Client: What surface does the binder cover on this target, subunit 7 of biogenesis of lysosome-related organelles complex 1 from Mesorhabditis?

The target sequence is: MSQEKSSPIPSPDEVGGGSEMAAGIMAVIQPSVQLLDSQIVSTKRAQAVLAEKIQDMADLLHNLGEEPEYDLDVYTRKIDDSKRRITNAGSTLEKIHDRLSKLQREIARQVHKEKTEMTAPAPAPPKR

The starting design, an 87-residue minibinder, is: DEEIFELGIELLELVVKISQSSDLSIAEKYAKEFDEKADKARKKIREKIKTSKHPRLYKLQLKVVEAMGDYVKLNVEVLKIIEILSS

Co-folded model of the target and the binder:
């Protein structure tokens, strides 16, 4: 039961220097990371609704093609092309979501590592 | 009418441009242009519903314009959140 609470997009100040700074930054931006994930999901859902409505319109134009009209055939081709291009743009959004998920896992791994070091019963030995 | 269908294609082109944009200011520029053209398109479509032999087609086209608007708005909101996180 692990929950990813890390930022998907690291800030320019995220340097591998201070663990307290990294933990503080993640606590501040965690609500925004959750909002971004929710908005991406909503956007993918809205893209699916749009594609469905475009397909409904293409189907209706096809049924009207029982009474052939030159302009409807040209318009149908343009609609199909636009649907294809919107679907391709959706794959770009999916790639962004995948990168965000990978970043969230990386940040969560670092937070867990810092938490373990801070709460460990044995302090780290000084360098030799 | 060809004017309405051409306007619908122009709106779809703006949707594609917005969905491919990674820059908030560019996406907001196209979204403003989309809103202006969508207002014009809705007015013309509503008039066509009253006079057309195919009112169901134009009613469905209104739903497509609405779905485009929802998608555009959400795309811009994603970019706004990304801008906040990168600042």
């Amino acid at each position: 039961m692990s929950q990813e609470k890390s930022s998907p997009i690291p800030s320019p100040d995220e340097v591998g220097g201070g663990s307290e700074m990294a933990a503080g930054i993640m606590a501040v931006i965690q609500p925004s990371v959750q909002l971004l994930d929710s908005q991406i999901v909503s956007t993918k859902r809205a893209q699916a609704v749009l594609a469905e409505k475009i397909q409904d319109m293409a189907d209706l134009l096809h049924n009207l093609g029982e009474e052939p009209e030159y302009d409807l055939d040209v318009y149908t081709r343009k609609i199909d092309d636009s649907k294809r291009r919107i679907t391709n743009a959706g794959s770009t959004l999916e790639k962004i979501h995948d990168r965000l998920s990978k970043l969230q896992r990386e940040i969560a791994r670092q937070v867990h590592k810092e938490k373990t070091e801070m709460t460990a019963p044995a302090p780290a030995p000084p360098k030799r | 009418d060809e004017e309405i269908f051409e306007l619908g294609i122009e709106l779809l082109e703006l949707v594609v441009k917005i969905s491919q944009s990674s820059d908030l200011s560019i996406a907001e520029k196209y979204a403003k242009e989309f809103d202006e053209k969508a207002d014009k398109a809705r007015k013309k479509i509503r008039e066509k519903i009253k006079t057309s032999k195919h009112p169901r087609l134009y009613k469905l086209q209104l739903k497509v314009v609405e779905a485009m608007g929802d998608y555009v708005k959400l795309n811009v909101e994603v970019l706004k959140i990304i801008e906040i996180l990168s600042s």

Consultant: It covers two target helices. Binder helix 3 follows a long, partly hydrophobic stripe from target S32 to L64, while binder helix 1 meets target Y75 through I86. All structures and outcomes here are model predictions, untested by experiment. Each mutant edits the template, meaning the best binder so far.

Client: Take F5Y+E13L+Y71H+V78F. On the target, F5 touches Y75, E13 forms a salt bridge with R85, Y71 covers T43, A46, Q47 and L50, and V78 meets Q39 and I40. Is it correct that this mutant outperforms the template?

Consultant: Incorrect; it is predicted to underperform badly. No reliable bound arrangement emerges, so the contacts cannot show which edit is responsible.

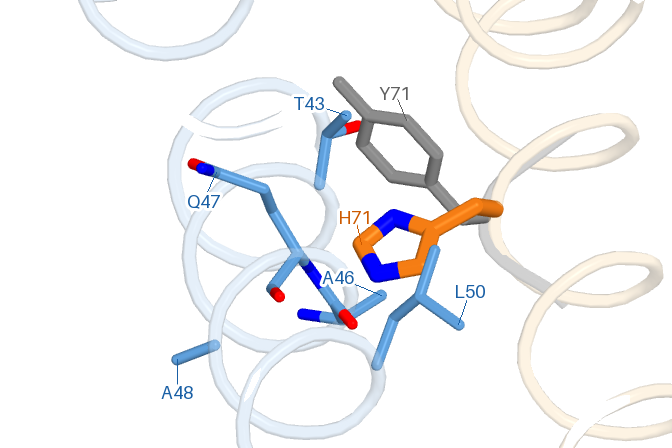
Y71H is overlaid on the template's pose near target T43, A46, Q47 and L50, with the old side chain gray, the new one orange and target residues blue. Each close-up shows one of several predicted models, with close polar atoms joined by dashes; some don't hold up in repeat predictions, and the text doesn't count them.

Client: In F5Y+L57E, F5 again starts against target Y75, and L57 against target L60, L61 and L64. What is the net effect?

Consultant: A large predicted loss, with the binder's placement uncertain. A charge among three leucines is plausibly costly, but F5Y appears in both mutants so far and may contribute.

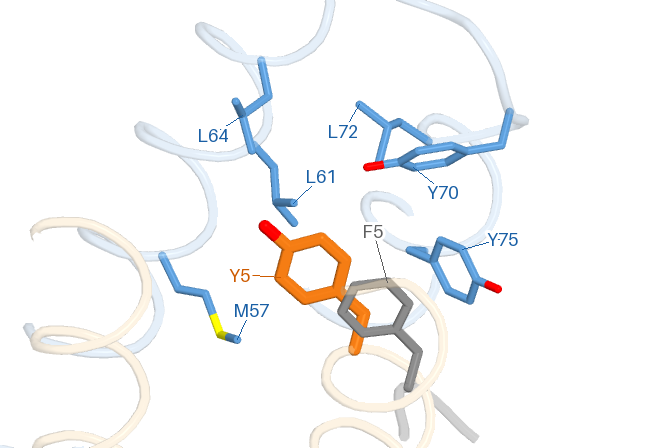
F5Y is shown near target L61, L72 and Y75.

Client: What verdict would you give F5V+L74Y? Besides that F5 contact, it affects L74, which rests on target S42 and T43.

Consultant: Unfavourable; predicted binding goes down, and the docking is unreliable. Valine may underfill the aromatic's place, or tyrosine may crowd the target helix.

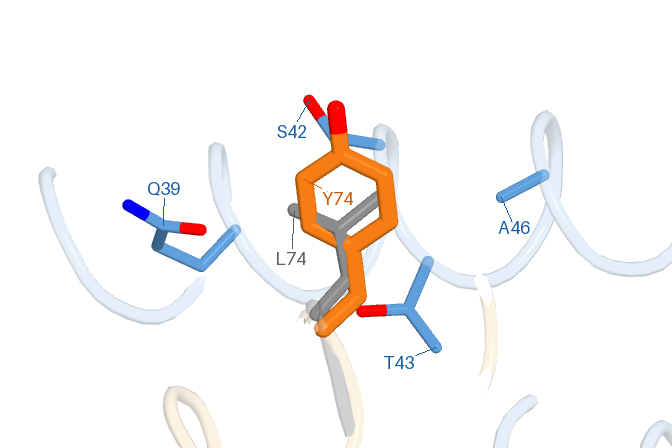
L74Y is shown beside target Q39, S42, T43 and A46.

Client: Binder R56 leans on target L60, and N75 grazes target T43. Does R56K+N75L strengthen binding?

Consultant: No, predicted binding stays about the same. Leucine makes fuller contact with T43 while lysine draws away from L60. The changes may cancel, or both may be minor.

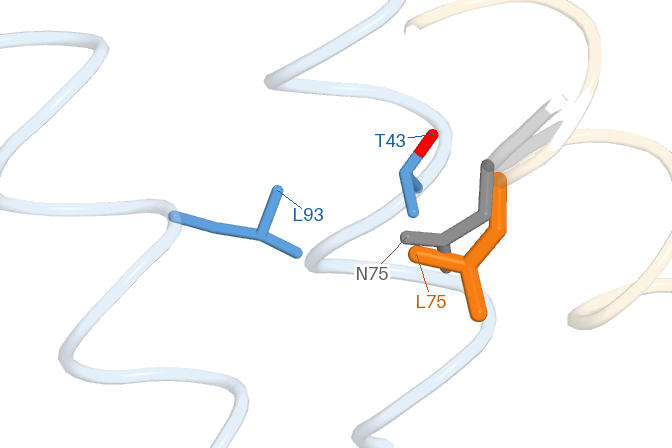
N75L is shown with target T43 and L93.

Client: Evaluate L60V+V78Y. Binder L60 contacts target D56, M57 and L60, while V78 contacts target Q39 and I40.

Consultant: Predicted affinity increases greatly, and this becomes the template. V60 keeps the same partners, while Y78 adds target L36, T43 and L93. Binder L74 also gains a backbone hydrogen bond to target Q39. The ring plausibly fills space that valine leaves empty, although neither edit is isolated.

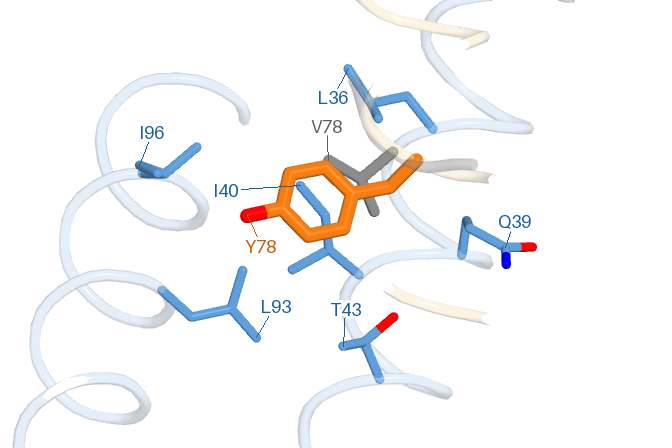
V78Y is shown among target L36, Q39, I40, T43 and L93.

Client: Tag V60S+L74V as better, worse or tie. V60 touches target D56, M57 and L60; L74 touches target S42 and T43, besides that backbone bond.

Consultant: A predicted tie. S60 keeps only target M57, now hydrogen bonding to its backbone, and V74 retains Q39 and T43. Both positions seem to tolerate smaller side chains.

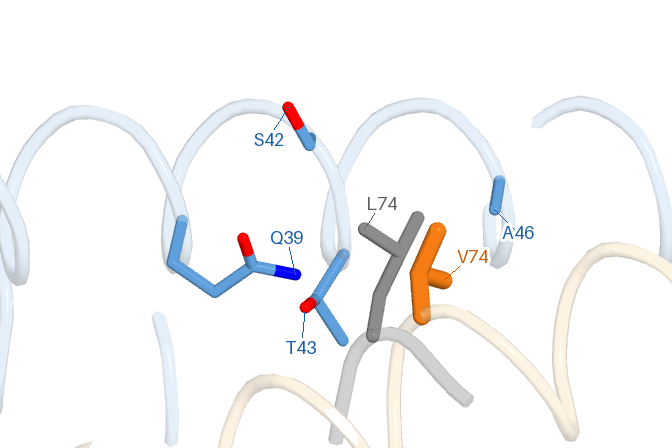
L74V is shown beside target Q39, S42 and T43.

Client: Binder Y71 spans target T43, A46, Q47 and L50. Is it correct that Y71L beats the template?

Consultant: Incorrect; it is predicted to underperform. Leucine keeps A46 and Q47 but loses T43 and L50. This lone edit suggests that a broad ring is useful for bridging successive turns of the target helix.

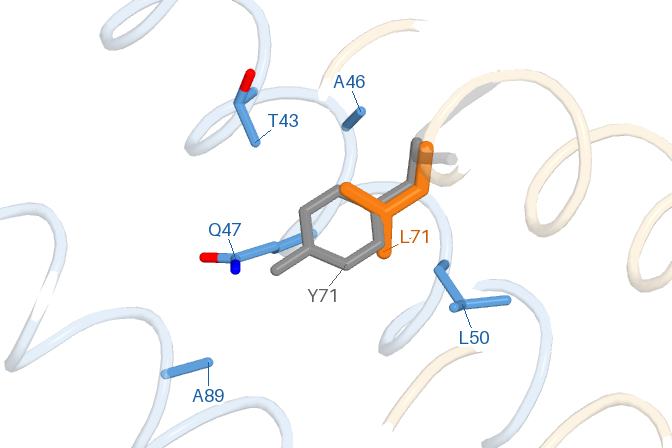
Y71L is shown with target T43, A46, Q47 and L50.

Client: What is the net effect of V60W+L85I? V60 sits against target D56, M57 and L60, and L85 against target S32, V33 and L36.

Consultant: A large computed loss. W60 loses target M57, and I85 loses V33. Since leucine, valine and serine at 60 all reach M57, tryptophan may be too bulky to settle there, though L85I could share the blame.

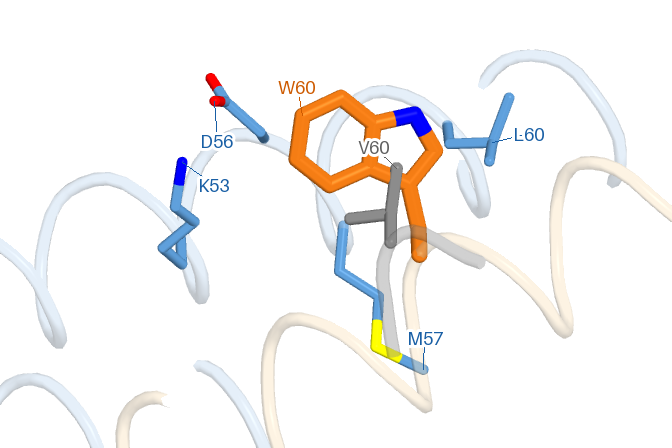
V60W is shown by target D56, M57 and L60.

Client: Binder E6 hydrogen bonds to target Y75, and V64 nestles among target K53, I54 and M57. Your verdict on E6K+V64S?

Consultant: Strongly unfavourable in the predictions, with no dependable complex. Serine probably leaves a hydrophobic hollow poorly filled, while lysine cannot accept a hydrogen bond as glutamate does.

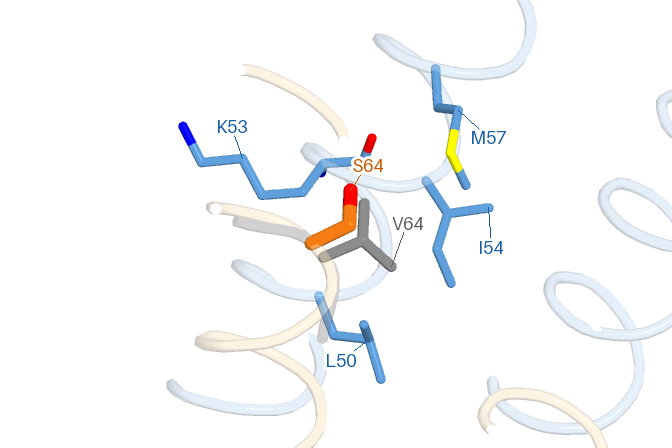
V64S is shown among target K53, I54 and M57.

Client: Does E2A+E6K+E13Q+Y71F strengthen binding? E2 and E6 touch target Y75, E13 pairs with target R85, and Y71 covers the patch from target T43 to L50.

Consultant: No, predicted binding gets weaker. F71 keeps the tyrosine's partners, but A2, K6 and Q13 make no lasting target contact. That points toward the helix 1 edits without singling one out.

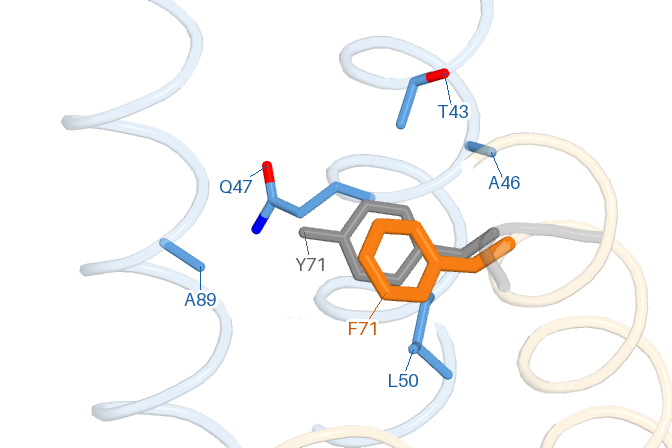
Y71F is shown against target T43, A46, Q47 and L50.

Client: Binder S19 only brushes target A89. Evaluate S19M.

Consultant: Predicted affinity decreases. Methionine reaches target I86 and A89, but binder V15 and V16 both lose I86, and Y78 loses target Q39. The longer side chain seems to displace useful neighbours.

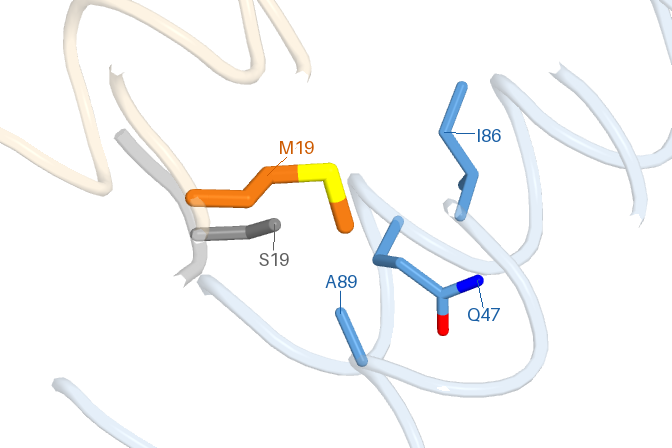
S19M is shown near target I86 and A89.

Client: How would you tag A67M+Y71M+L74T+E77T? On the target, A67 touches L50, Y71 spans T43 to L50, L74 meets Q39, S42 and T43, and E77 touches Q39.

Consultant: Worse, by a wide predicted margin, and the binder finds no convincing position. Losing the ring at 71 fits the Y71L result, but the other edits may matter too.

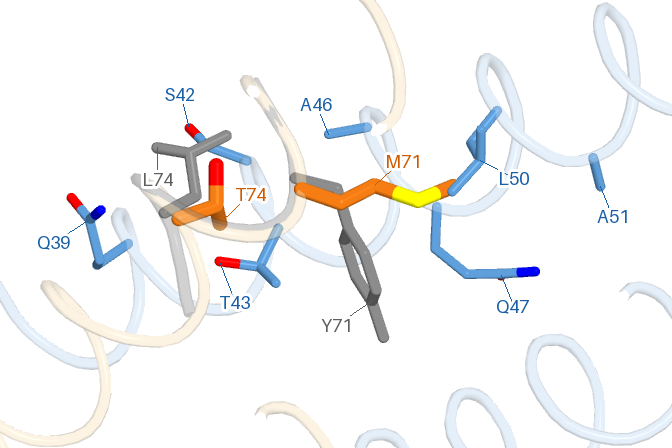
Y71M and L74T are overlaid on the template's pose near target Q39, S42, T43 and L50.

Client: A67E+Y71F+L74N+E77K changes those same residues, along the target stretch from Q39 to L50. Is it correct that it outperforms the template?

Consultant: Correct; it is predicted to, and it becomes the template. F71 preserves the ring's contacts, E67 reaches target V49 as well as L50, and K77 stays on Q39. N74 hydrogen bonds to target Q39 and S42, with backbone-mediated bonds to Q39 and T43. An amide plausibly suits this polar patch better than leucine, but the gain belongs to the set.

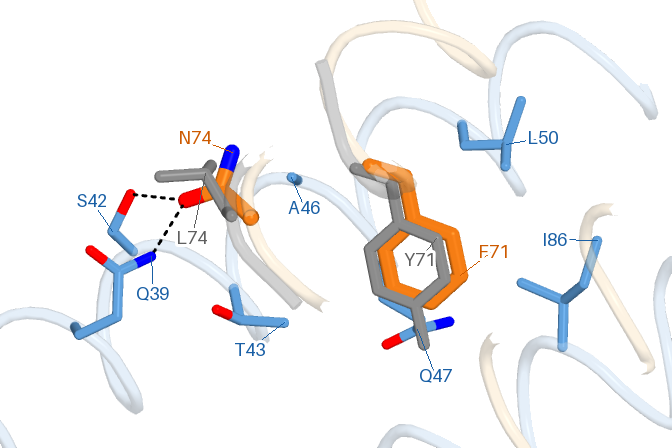
Y71F and L74N are shown with target Q39, S42, T43, A46 and L50.

Client: Binder E13 forms a salt bridge with target R85 and also lies near target D81. What is the net effect of E13S?

Consultant: No net effect is predicted, although serine has no persistent target contact. Losing the attraction to R85 may be offset by relieving repulsion from D81.

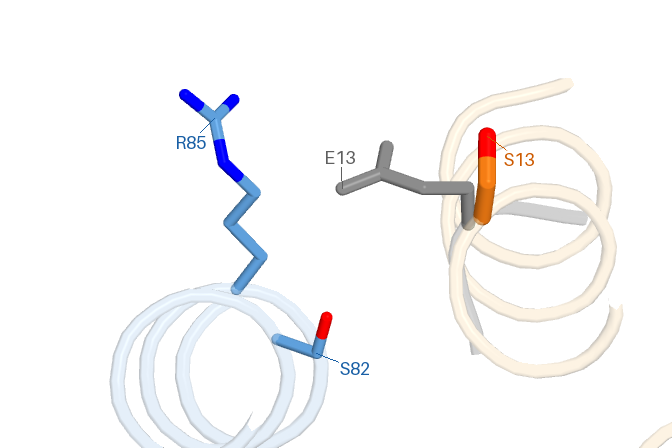
E13S is shown near target S82 and R85.

Client: What verdict does K63V+I81L get? K63 touches target K53, and I81 touches target L35, L36 and Q39.

Consultant: Neutral; predicted binding is flat. Both replacements keep their partners, suggesting that similar nonpolar contact suffices, though binder N74 loses its bond to target S42.

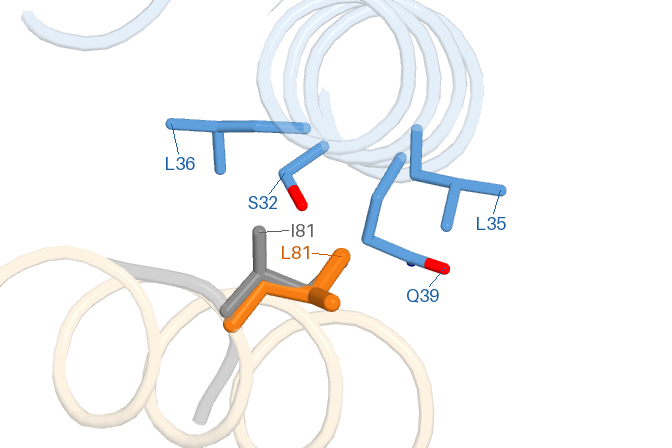
I81L is shown beside target L35, L36 and Q39.

Client: Binder Q61 lies against target M57. Does Q61M strengthen binding?

Consultant: Yes, it is predicted to, and the edit enters the template. M61 still touches M57, and binder N74 gains contact with target A46. A flexible nonpolar side chain probably matches the target methionine better than an amide does.

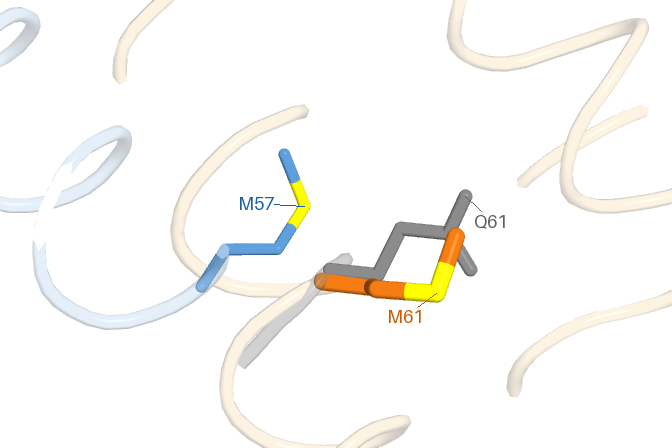
Q61M is shown next to target M57.

Client: Evaluate F71K+N75S. F71 contacts target T43, A46, Q47, L50 and I86, while N75 skims target T43.

Consultant: Computed affinity decreases. K71 loses A46 and I86, and binder N74 loses its bond to target S42. S75 remains marginal, so trading the ring for a charged chain is the likelier cause.

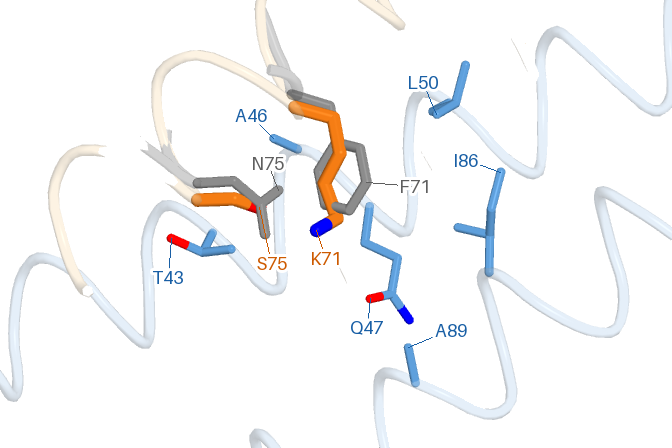
F71K and N75S are shown near target T43, A46, L50 and I86.

Client: Binder V16 meets target S82, R85 and I86, and binder I82 meets target L36. Which tag fits V16A+I82M?

Consultant: Tie, according to the predictions. A16 keeps only R85, and M82 keeps L36. Binder Q20 gains a hydrogen bond to target R85, which may compensate for the lost packing.

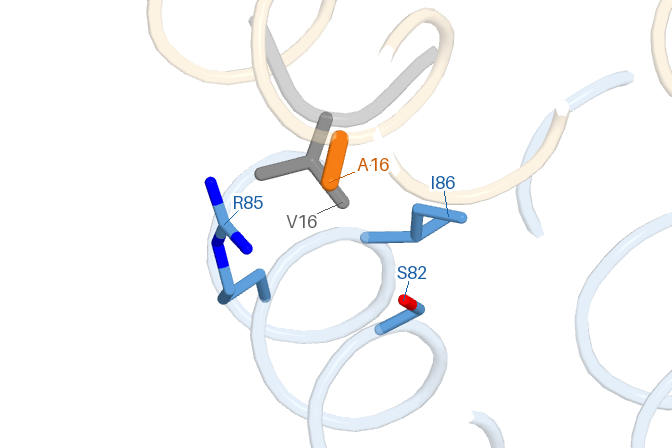
V16A is shown beside target S82, R85 and I86.

Client: Which design comes out best overall?

Consultant: The one carrying L60V+Q61M+A67E+Y71F+L74N+E77K+V78Y. It is predicted to bind far better than the starting design, with a confidently modelled interface.

Its sequence is: DEEIFELGIELLELVVKISQSSDLSIAEKYAKEFDEKADKARKKIREKIKTSKHPRLYKVMLKVVEEMGDFVKNNVKYLKIIEILSS

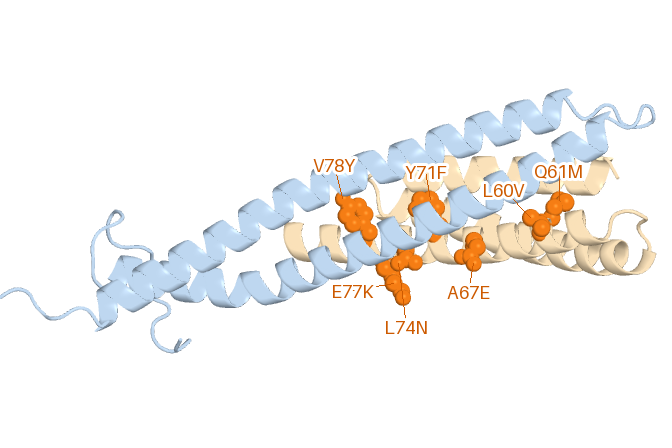
The whole final complex is shown with the target pale blue, the binder pale orange and side chains that differ from the start as orange spheres.

Client: So what does this target want from a binder?

Consultant: The predictions favor a largely hydrophobic face on binder helix 3. That means an aromatic ring at 71 over target T43 to L50, a modest side chain at 60 and methionine at 61 against target M57, and nonpolar L57 and V64 alongside. Tyrosine at 78 against target L36 and I40, and asparagine at 74 bonding to target Q39 and S42, are favored too, though each arrives with other edits. Aliphatic residues at 81, 82 and 85 cover target L36.

On binder helix 1, the predictions favor keeping F5 and E6 against target Y75 and leaving 19 small, while the salt bridge from 13 appears dispensable. They argue against losing the ring at 71 or crowding target I86 from 19. With less certainty, since those mutants combine edits, they also argue against tryptophan at 60, charge at 57 and serine at 64.